Designing an antibody Fv against Cadherin-19

The target is a cadherin domain of human Cadherin-19: GWVWNQFFVPEEMNTTSHHIGQLRSDLDNGNNSFQYKLLGAGAGSTFIIDERTGDIYAIQKLDREERSLYILRAQVIDIATGRAVEPESEFVIKVSDINDNEPKF

The starting Fv, numbered sequentially along each chain: VH: EVQLVESGGDLVKPGGSLKLSCAASGFTSEVPFSSWVRQTPDKRLEWVATIITIGNQKYYPDSVKGRFTISRDNAKNTLYLQMSSLKSEDSAMYYCARLQNGKGQQLHYWGQGTLVTVSA VL: DIVMTQSPSSLTVTAGEKVTMSCTSSQSFSADDEEDSEITWYQQKPGQPPKVLIYWASRRLSGVPDRFTGSGSGTDFTLTISSVQAEDLAVYYCQNLENYRYTFGGGTKLELK

Predicted structure:
């Protein structure tokens, strides 16, 4: 099955790429037999995935007022067979305020 | 100021090869996403190649896959397109293009193009 | 493979007229939320590279006149120019990105009488 953490990305980053997290199948033993893909609005333009590792990066500066939430779809394909390893799954990336965690009172 | 300048377009015979270059200036950091788009004589726009620096991932349409290779020299901030086995249908104005940070999937920065003509 | 079909292929109008052009996708990009559609509209004036007008189907890039309006969802998208100006002479292209693949429509050429 799919293994993922909750995905958040800060708004207004000055970097050209920012690691968000990782999508993976629990069947992936790290031998590069799988290919991970992103689909949906923002895939390939705002967020990219390392197709071998499932690591996701934001490659755009994000503006929470313009768009605070991205709904994407994940695929994983066995390279040798061309067949899906997991059912396609929907997931969410939330754009967070830069200072959400600053004060603790 | 951001600038993209293509070069290397030429007249070549079918089956020939060319290497196009796109020099970039005015970008404050490495651009993670760069593309080549061509415009054929009938004014149609066709995507040709994309390189993503994360994972060194490269993407091509079937029409050029196996014949064209996109690459990048990060030290020179230069994008390349190596073309081989050229056909008459590859004749076009070739543009390099990059997205604007924060504005979705749009290709905002474009060069002026370099002309490739494949003719016997 | 996704095909983007634009119509009409050309328009000839008088300055001040309202113009609407369409872009139809062979596959739906977002089921029921027009704000999720990743459709970009470009303007290409003679002798120039393409210039972005509209992103996310309906959002105007800063500096683009408010006479340009993008709309649509699912498979059907439109670009409207509410009052055509002489400087709007151009070819207009729609474009999507799916699976790291860019697909452009065939263009709509706008001419003025």
């Amino acid at each position: 099955g799919w293994v993922w953490n909750q995905f958040f990305v800060p708004e207004e980053m000055n970097t050209t790429s920012h690691h968000i997290g990782q999508l993976r199948s629990d069947l992936d033993n790290g031998n590069n037999s799988f290919q991970y893909k992103l689909l949906g609005a923002g895939a390939g333009s705002t967020f990219i995935i390392d197709e071998r590792t499932g690591d996701i990066y934001a490659i755009q500066k994000l503006d929470r007022e313009e768009r605070s939430l991205y709904i994407l779809r994940a695929q994983v394909i066995d390279i040798a067979t061309g067949r899906a390893v997991e059912p396609e799954s929907e997931f969410v990336i939330k754009v967070s305020d830069i200072n959400d965690n600053e004060p603790k009172f | 100021e951001v600038q993209l300048v293509e070069s290397g377009g030429d007249l070549v015979k079918p089956g020939g090869s060319l290497k196009l270059s796109c020099a970039a200036s005015g970008f404050t950091s490495e651009v993670p996403f760069s593309s080549w788009v061509r415009q054929t004589p009938d004014k149609r726009l066709e995507w040709v190649a994309t390189i993503i620096t994360i994972g060194n991932q490269k993407y091509y349409p079937d029409s050029v896959k196996g014949r064209f290779t996109i690459s990048r020299d990060n030290a020179k901030n230069t994008l390349y397109l190596q073309m081989s086995s050229l056909k008459s249908e590859d004749s076009a104005m070739y543009y390099c293009a990059r997205l604007q940070n924060g504005k979705g999937q749009q290709l905002h920065y474009w060069g002026q193009g370099t002309l490739v003509t494949v003719s016997a | 493979d996704i095909v983007m079909t634009q119509s009409p292929s050309s328009l000839t109008v008088t300055a001040g007229e309202k113009v609407t052009m369409s872009c139809t996708s062979s596959q739906s990009f977002s089921a029921d939320d027009e704000e999720d559609s990743e459709i970009t509209w470009y303007q290409q004036k003679p002798g120039q590279p393409p210039k972005v007008l509209i992103y996310w189907a309906s959002r105007r890039l800063s500096g683009v006149p408010d006479r340009f309006t993008g709309s649509g969802s699912g498979t059907d998208f439109t670009l409207t120019i509410s009052s055509v100006q002489a400087e709007d002479l151009a070819v207009y292209y729609c474009q999507n990105l799916e699976n790291y693949r860019y697909t452009f429509g065939g263009g709509t050429k706008l001419e003025l009488k």

All structures and binding effects described here are predicted by computation rather than measured in a laboratory.

1. What happens with heavy Pro32 to Ala and light Leu97 to Asn? Prediction: a large loss, so the starting design remains the reference, the best design so far. Originally, the proline rests against target Thr16 and Ile59, and the leucine against target Ser45. Both substitutions remove nonpolar surface, which may matter, but the variant cannot be placed reliably on the target.

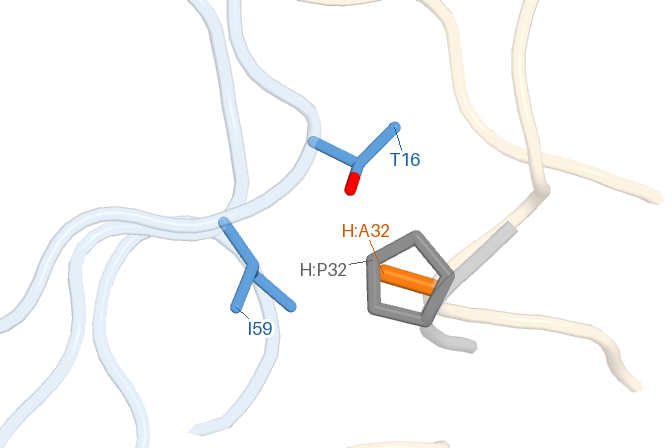
Heavy Pro32 to Ala near target Thr16 and Ile59, with the old side chain gray, the new one orange and target residues blue. Dashes in these pictures mark polar contacts in a single prediction; only those that persist from model to model count as bonds in the text.

2. How do heavy Ile54 to Gln and heavy Tyr59 to Asp fare? Prediction: essentially no change, and the reference stays. Heavy position 54 trades packing against target Ile48 and Tyr57 for a hydrogen bond to target Ser17, while heavy position 59 loses its bond to target Glu51. New and lost interactions may roughly cancel.

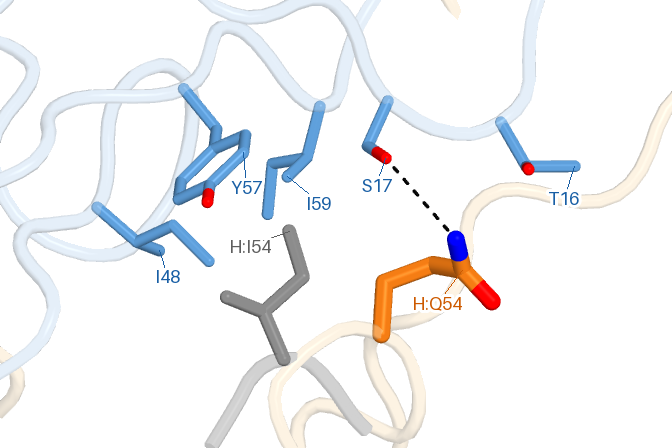
Heavy Ile54 to Gln near target Ser17, Ile48 and Tyr57.

3. What about heavy Asn101 to Gln with light Tyr100 to Ala? Prediction: the variant underperforms in silico. The glutamine preserves a hydrogen bond to the target Lys61 backbone. Alanine, however, loses the tyrosine's packing against target Gly44 and Ile48 and its bond to the target Ile49 backbone. Heavy Gln57 also loses its backbone partners, so the cost may extend beyond the substituted positions.

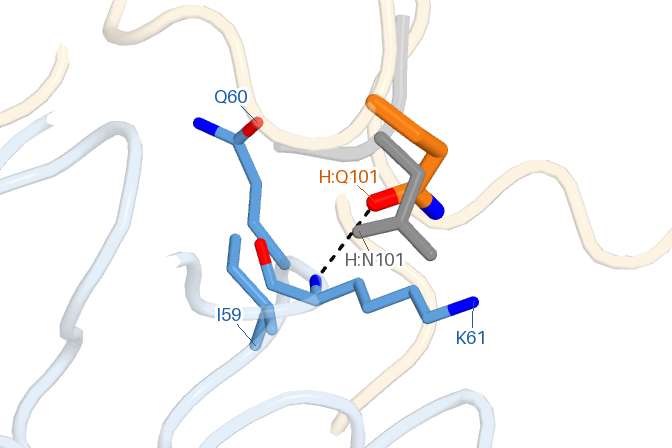
Heavy Asn101 to Gln near target Ile59, Gln60 and Lys61.

4. What follows from heavy Gly102 to Tyr and light Asp33 to Ser? Prediction: a gain, making this the reference. The glycine's backbone hydrogen bond to target Gln60 disappears, and neither new residue holds a steady contact. The contacts do not explain the improvement.

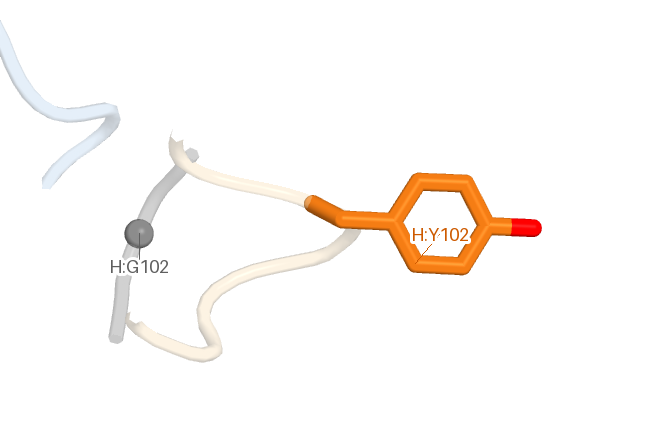
Heavy Gly102 to Tyr, with the old binder overlaid on the new pose.

5. How does the design respond to heavy Tyr59 to Trp and heavy Asn101 to Pro? Prediction: the effect is negative. Tryptophan only grazes target Glu51, to which the tyrosine was hydrogen-bonded. Proline gives up the asparagine's bonds to target Gln60 and Lys61, plausibly because it has neither a backbone NH nor a polar side chain.

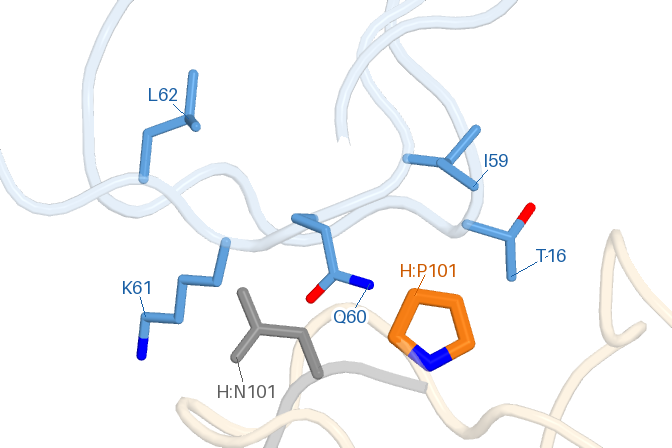
Heavy Asn101 to Pro near target Thr16, Ile59, Gln60 and Lys61.

6. What do heavy Glu30 to Tyr, heavy Gln106 to Asn and light Tyr100 to Asp do together? Prediction: a large loss. Both heavy positions have only marginal contacts in the reference, whereas light Tyr100 lies against target Gly44 and Ile48. A charge beside that nonpolar surface could be costly, but no reliable pose emerges to support the idea.

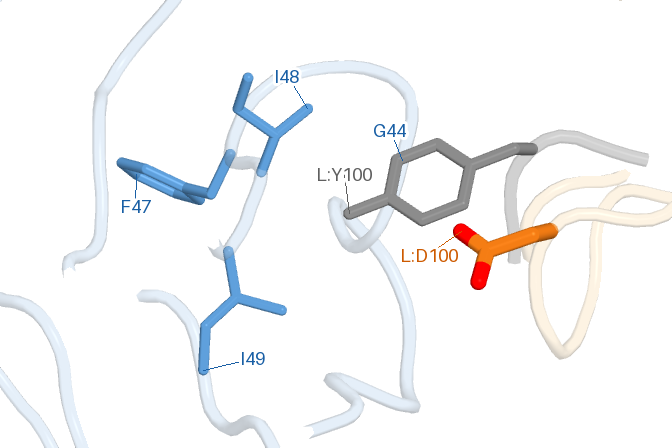
Light Tyr100 to Asp near target Gly44, Ile48 and Ile49.

7. What is the effect of heavy Gly55 to Leu with light Asn99 to Gln? Prediction: the variant outperforms the reference in silico and replaces it. Where glycine had no steady contact, leucine meets target Ile48, Asp50 and Tyr57. The glutamine keeps the existing contact with target Leu39. Covering more hydrophobic surface is a likely benefit, although neither substitution is tested alone.

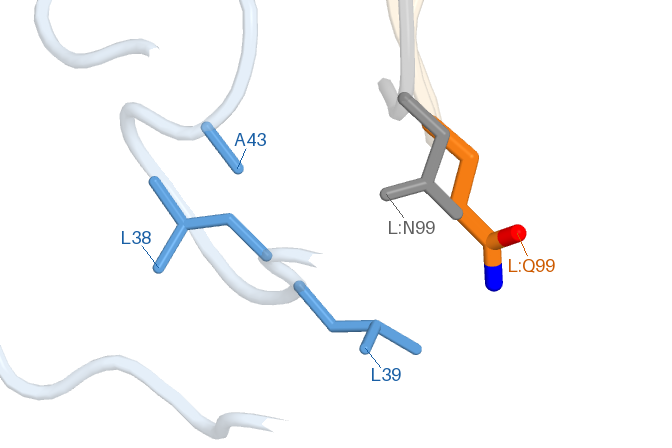
Light Asn99 to Gln near target Leu38, Leu39 and Ala43.

8. How do heavy Phe33 to Trp, heavy Gln57 to Phe and light Leu97 to Ala compare? Prediction: the effect is strongly negative. The tryptophan keeps target Ile59 and reaches target Ser45, which the shortened light residue releases. The new phenylalanine touches target Asp50 but cannot reproduce glutamine's hydrogen bonds to the backbone of target Ile49 and Glu51. The pose shifts, perhaps to accommodate the added bulk, and heavy Ile54 leaves target Ile48 and Tyr57.

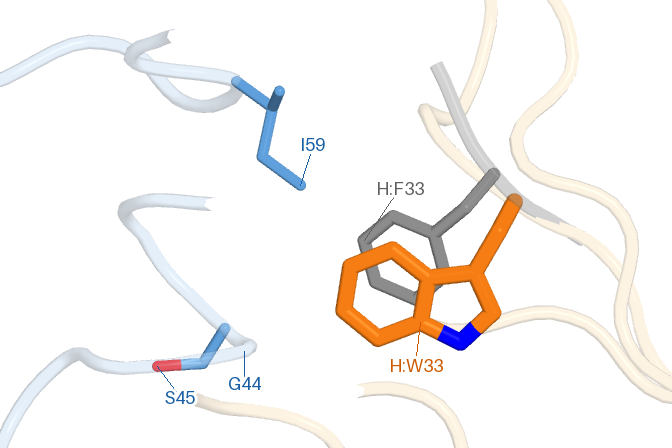
Heavy Phe33 to Trp near target Gly44, Ser45 and Ile59.

9. What comes of heavy Asn101 to Gln with heavy Gln105 to Asn? Prediction: a loss. Heavy position 101 makes only glancing contacts before and after, and heavy position 105 has no steady partner. The cost may be indirect: heavy Tyr102 loses a hydrogen bond it makes to target Glu12 in the reference, and light Trp56 moves from target Ala41 and Gly42 to Glu66.

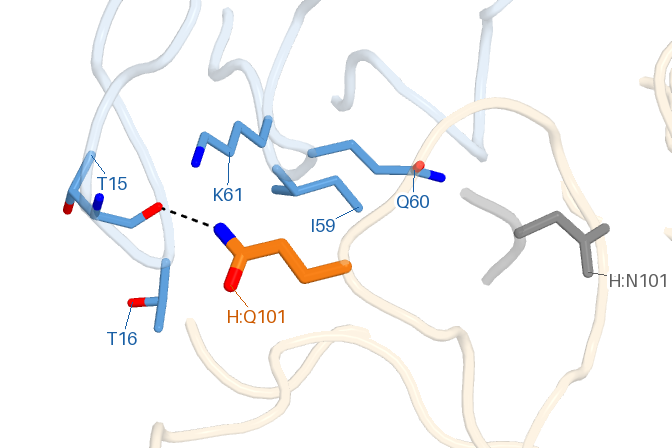
Heavy Asn101 to Gln, overlaid on the new pose near target Thr16, Gln60 and Lys61.

10. What if heavy Asn101 to Gln accompanies heavy Gln100 to Gly? Prediction: the effect is positive, and both enter the reference. Heavy position 100 exchanges a hydrogen bond to the target Ile59 backbone for one from its own backbone to target Gln60. Heavy Gln101 now pairs backbone to backbone with target Lys61, and heavy Lys103 switches its salt bridge from target Asp63 to Glu66. Since heavy Gln101 also appears in losing variants, glycine's flexibility may be what lets the loop settle.

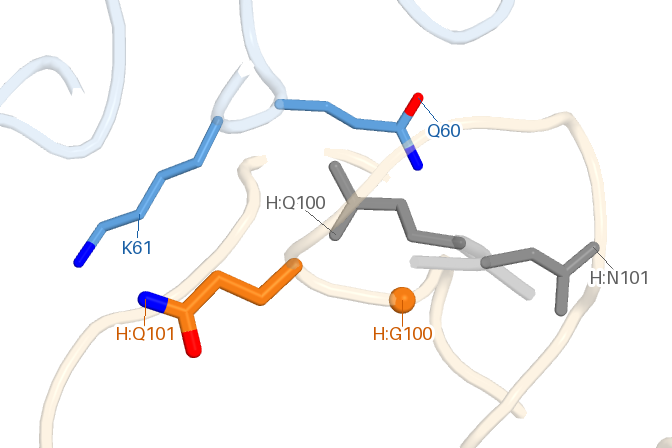
Heavy Gln100 to Gly and Asn101 to Gln, overlaid on the new pose near target Gln60 and Lys61.

11. Where do light Arg59 to Pro, light Leu97 to Met and light Tyr100 to Trp lead? Prediction: to a large loss. Proline removes the arginine's salt bridge and hydrogen bond with target Glu66, which also loses light Tyr55. Methionine adds target Gly44 to the Ser45 contact, while tryptophan retains the tyrosine's packing without its bond to the target Ile49 backbone. Packing apparently fails to offset the missing polar interactions.

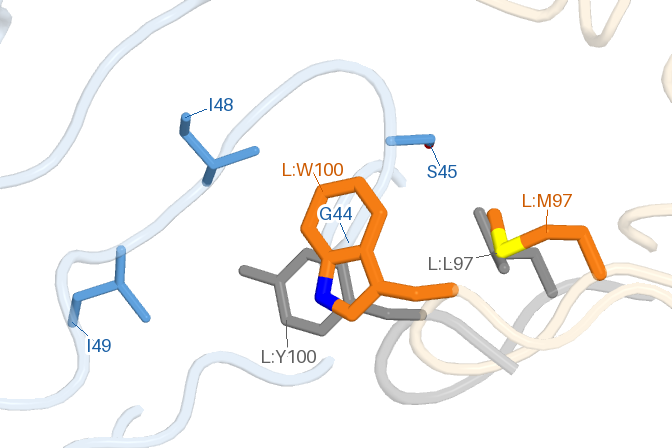
Light Tyr100 to Trp and Leu97 to Met near target Gly44, Ser45, Ile48 and Ile49.

12. What about heavy Gly100 to Arg with heavy Tyr102 to Leu? Prediction: the variant underperforms in silico by a wide margin. Both positions lose backbone hydrogen bonds to target Gln60, and the tyrosine's contacts with target Glu12 and Lys61 vanish. Heavy Lys103 also loses its salt bridge to target Glu66, suggesting a wider disturbance of CDR-H3.

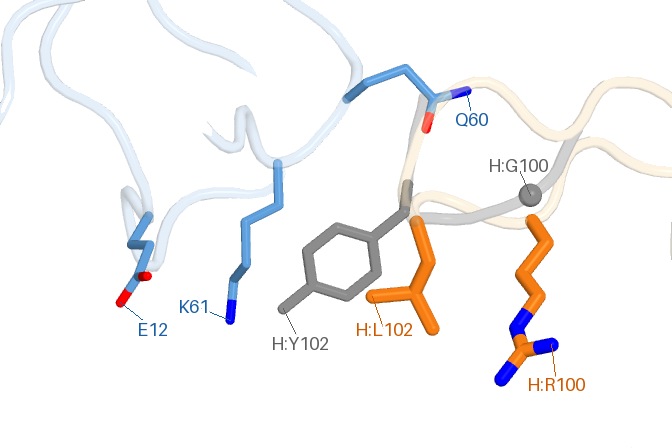
Heavy Gly100 to Arg and Tyr102 to Leu near target Glu12, Gln60 and Lys61.

13. What results from heavy Glu30 to Asp and light Glu35 to Ala? Prediction: a neutral effect, and neither is kept. Either acid at heavy position 30 merely brushes target Thr16. The alanine replaces a salt bridge to target Arg67 with packing against target Ala41, so that bridge seems dispensable.

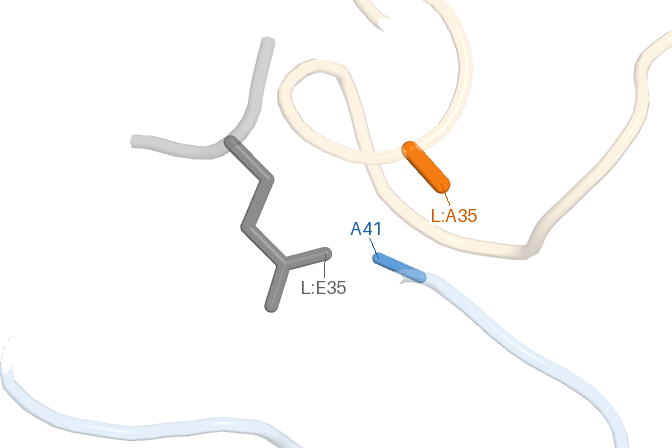
Light Glu35 to Ala, overlaid on the new pose near target Ala41.

14. How do heavy Pro32 to Ile, heavy Phe33 to His and heavy Ile52 to Pro fare? Prediction: a loss. Heavy position 32 no longer meets target Ile59, although the more polar histidine still does, and heavy Pro52 scarcely reaches target Ile48. Poorer nonpolar coverage of these target isoleucines is a plausible cause.

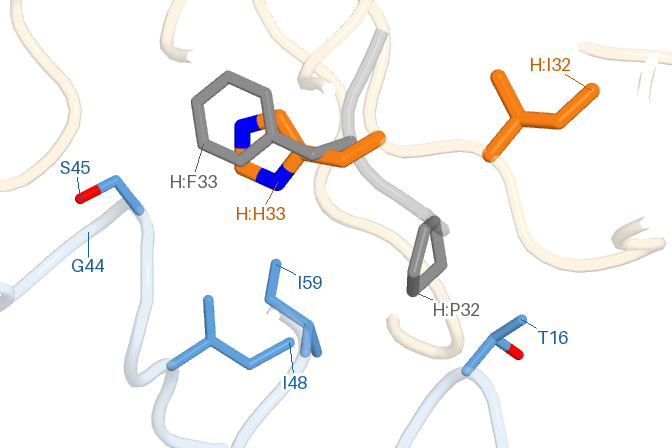
Heavy Pro32 to Ile and Phe33 to His near target Thr16, Ile48 and Ile59.

15. What happens with heavy Val31 to His and light Glu35 to Ala? Prediction: little difference, so the reference stands. Histidine forfeits the valine's packing against target Ile59, and alanine again gives up the salt bridge to target Arg67. Neither contact appears essential here.

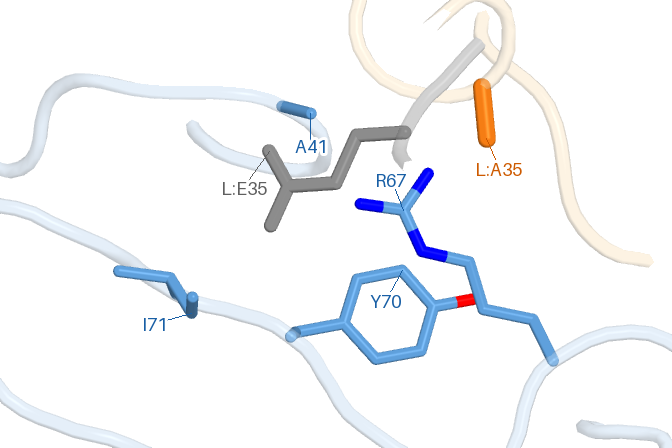
Light Glu35 to Ala near target Ala41, Arg67 and Tyr70.

16. What do heavy Gln105 to Asn, light Glu35 to Ala and light Tyr100 to Ser produce? Prediction: a gain, and all three join the reference. The alanine's backbone hydrogen-bonds to target Arg67 in place of the salt bridge, while heavy position 105 still only skims target Ser45. Serine surrenders the tyrosine's packing and hydrogen bond, but light Leu97 gains target Gly44. Smaller side chains may let the light loops resettle, though the contacts leave the gain largely unexplained.

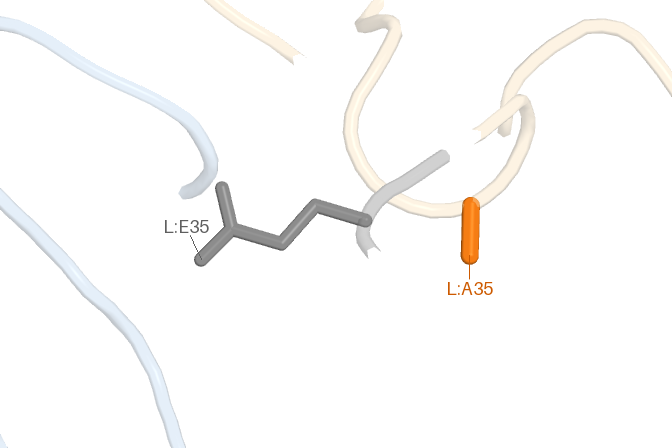
Light Glu35 to Ala, with the old binder overlaid on the new pose.

17. What is the effect of heavy Leu55 to Met, heavy Leu99 to Asn and heavy Lys103 to Arg? Prediction: strongly negative. Methionine retains the same partners, and arginine keeps the salt bridge to target Glu66 while reaching target Lys61 and Leu62. Asparagine loses the leucine's packing against target Ser45 and Gln60, making it a suspect, though heavy Ile54 also leaves target Ile48.

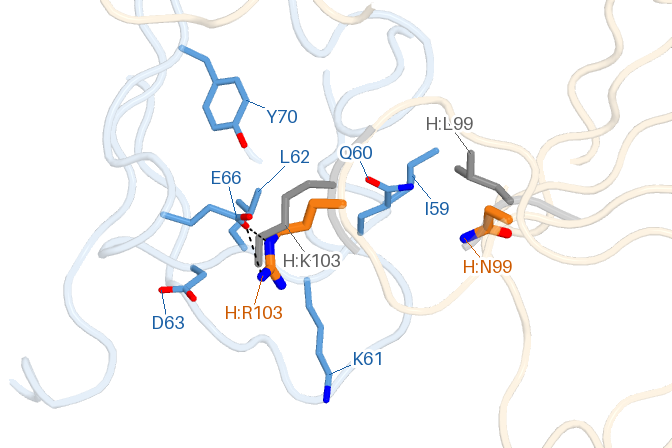
Heavy Leu99 to Asn and Lys103 to Arg near target Gln60, Lys61, Leu62 and Glu66.

18. How do heavy Gly104 to Asn and light Glu38 to Asp compare? Prediction: the variant greatly underperforms in silico. Asparagine reaches target Thr46 and Tyr70 but sacrifices the glycine's backbone hydrogen bond to target Gln60. Aspartate still touches target Ala41 yet loses the bond to the target Gly42 backbone, probably because it is shorter. The added contacts seem poor replacements for these bonds.

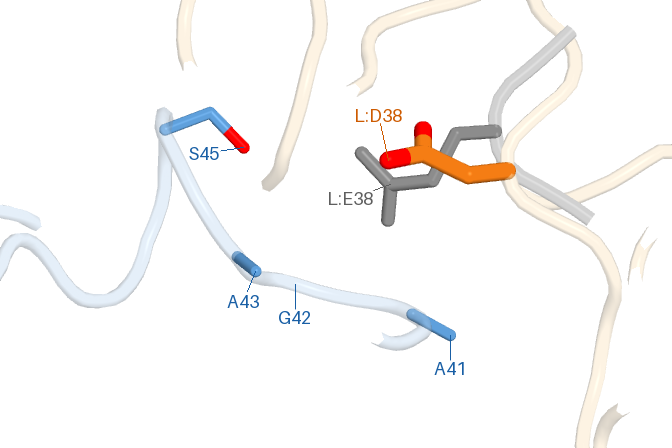
Light Glu38 to Asp near target Ala41, Gly42 and Ser45.

The best design is variant 16, a large predicted gain over the start: VH: EVQLVESGGDLVKPGGSLKLSCAASGFTSEVPFSSWVRQTPDKRLEWVATIITILNQKYYPDSVKGRFTISRDNAKNTLYLQMSSLKSEDSAMYYCARLGQYKGNQLHYWGQGTLVTVSA VL: DIVMTQSPSSLTVTAGEKVTMSCTSSQSFSADSEADSEITWYQQKPGQPPKVLIYWASRRLSGVPDRFTGSGSGTDFTLTISSVQAEDLAVYYCQNLEQSRYTFGGGTKLELK

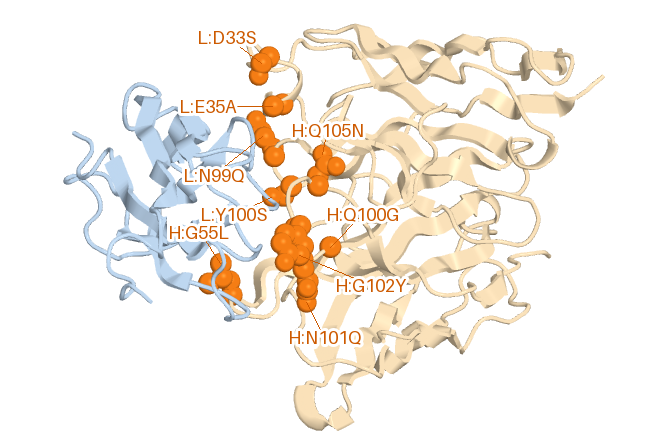
The final complex, with the target pale blue, the binder pale orange and side chains that differ from the start as orange spheres.

The predictions favor nonpolar cover for target Ile48, Tyr57 and Ile59, supplied by heavy Pro32, Phe33, Ile52, Ile54 and Leu55, with heavy Leu99 and light Leu97 against target Ser45. They also favor a CDR-H3 backbone that hydrogen-bonds to target Gln60 and Lys61, with glycine at heavy positions 100 and 104 and tyrosine at 102.

The preferred polar partners are heavy Gln57 and Tyr59 around target Glu51, and light Glu38 at target Gly42. Charges are complementary: heavy Lys103 and light Arg59 meet target Glu66, and light Asp36 meets target Arg67. Light positions 35 and 100 can be small, at least as Ala and Ser together.

Because every variant combines substitutions, these preferences are inferences. The predictions argue against making the packing leucines polar, enlarging the CDR-H3 glycines, or trading hydrogen bonds for bulk.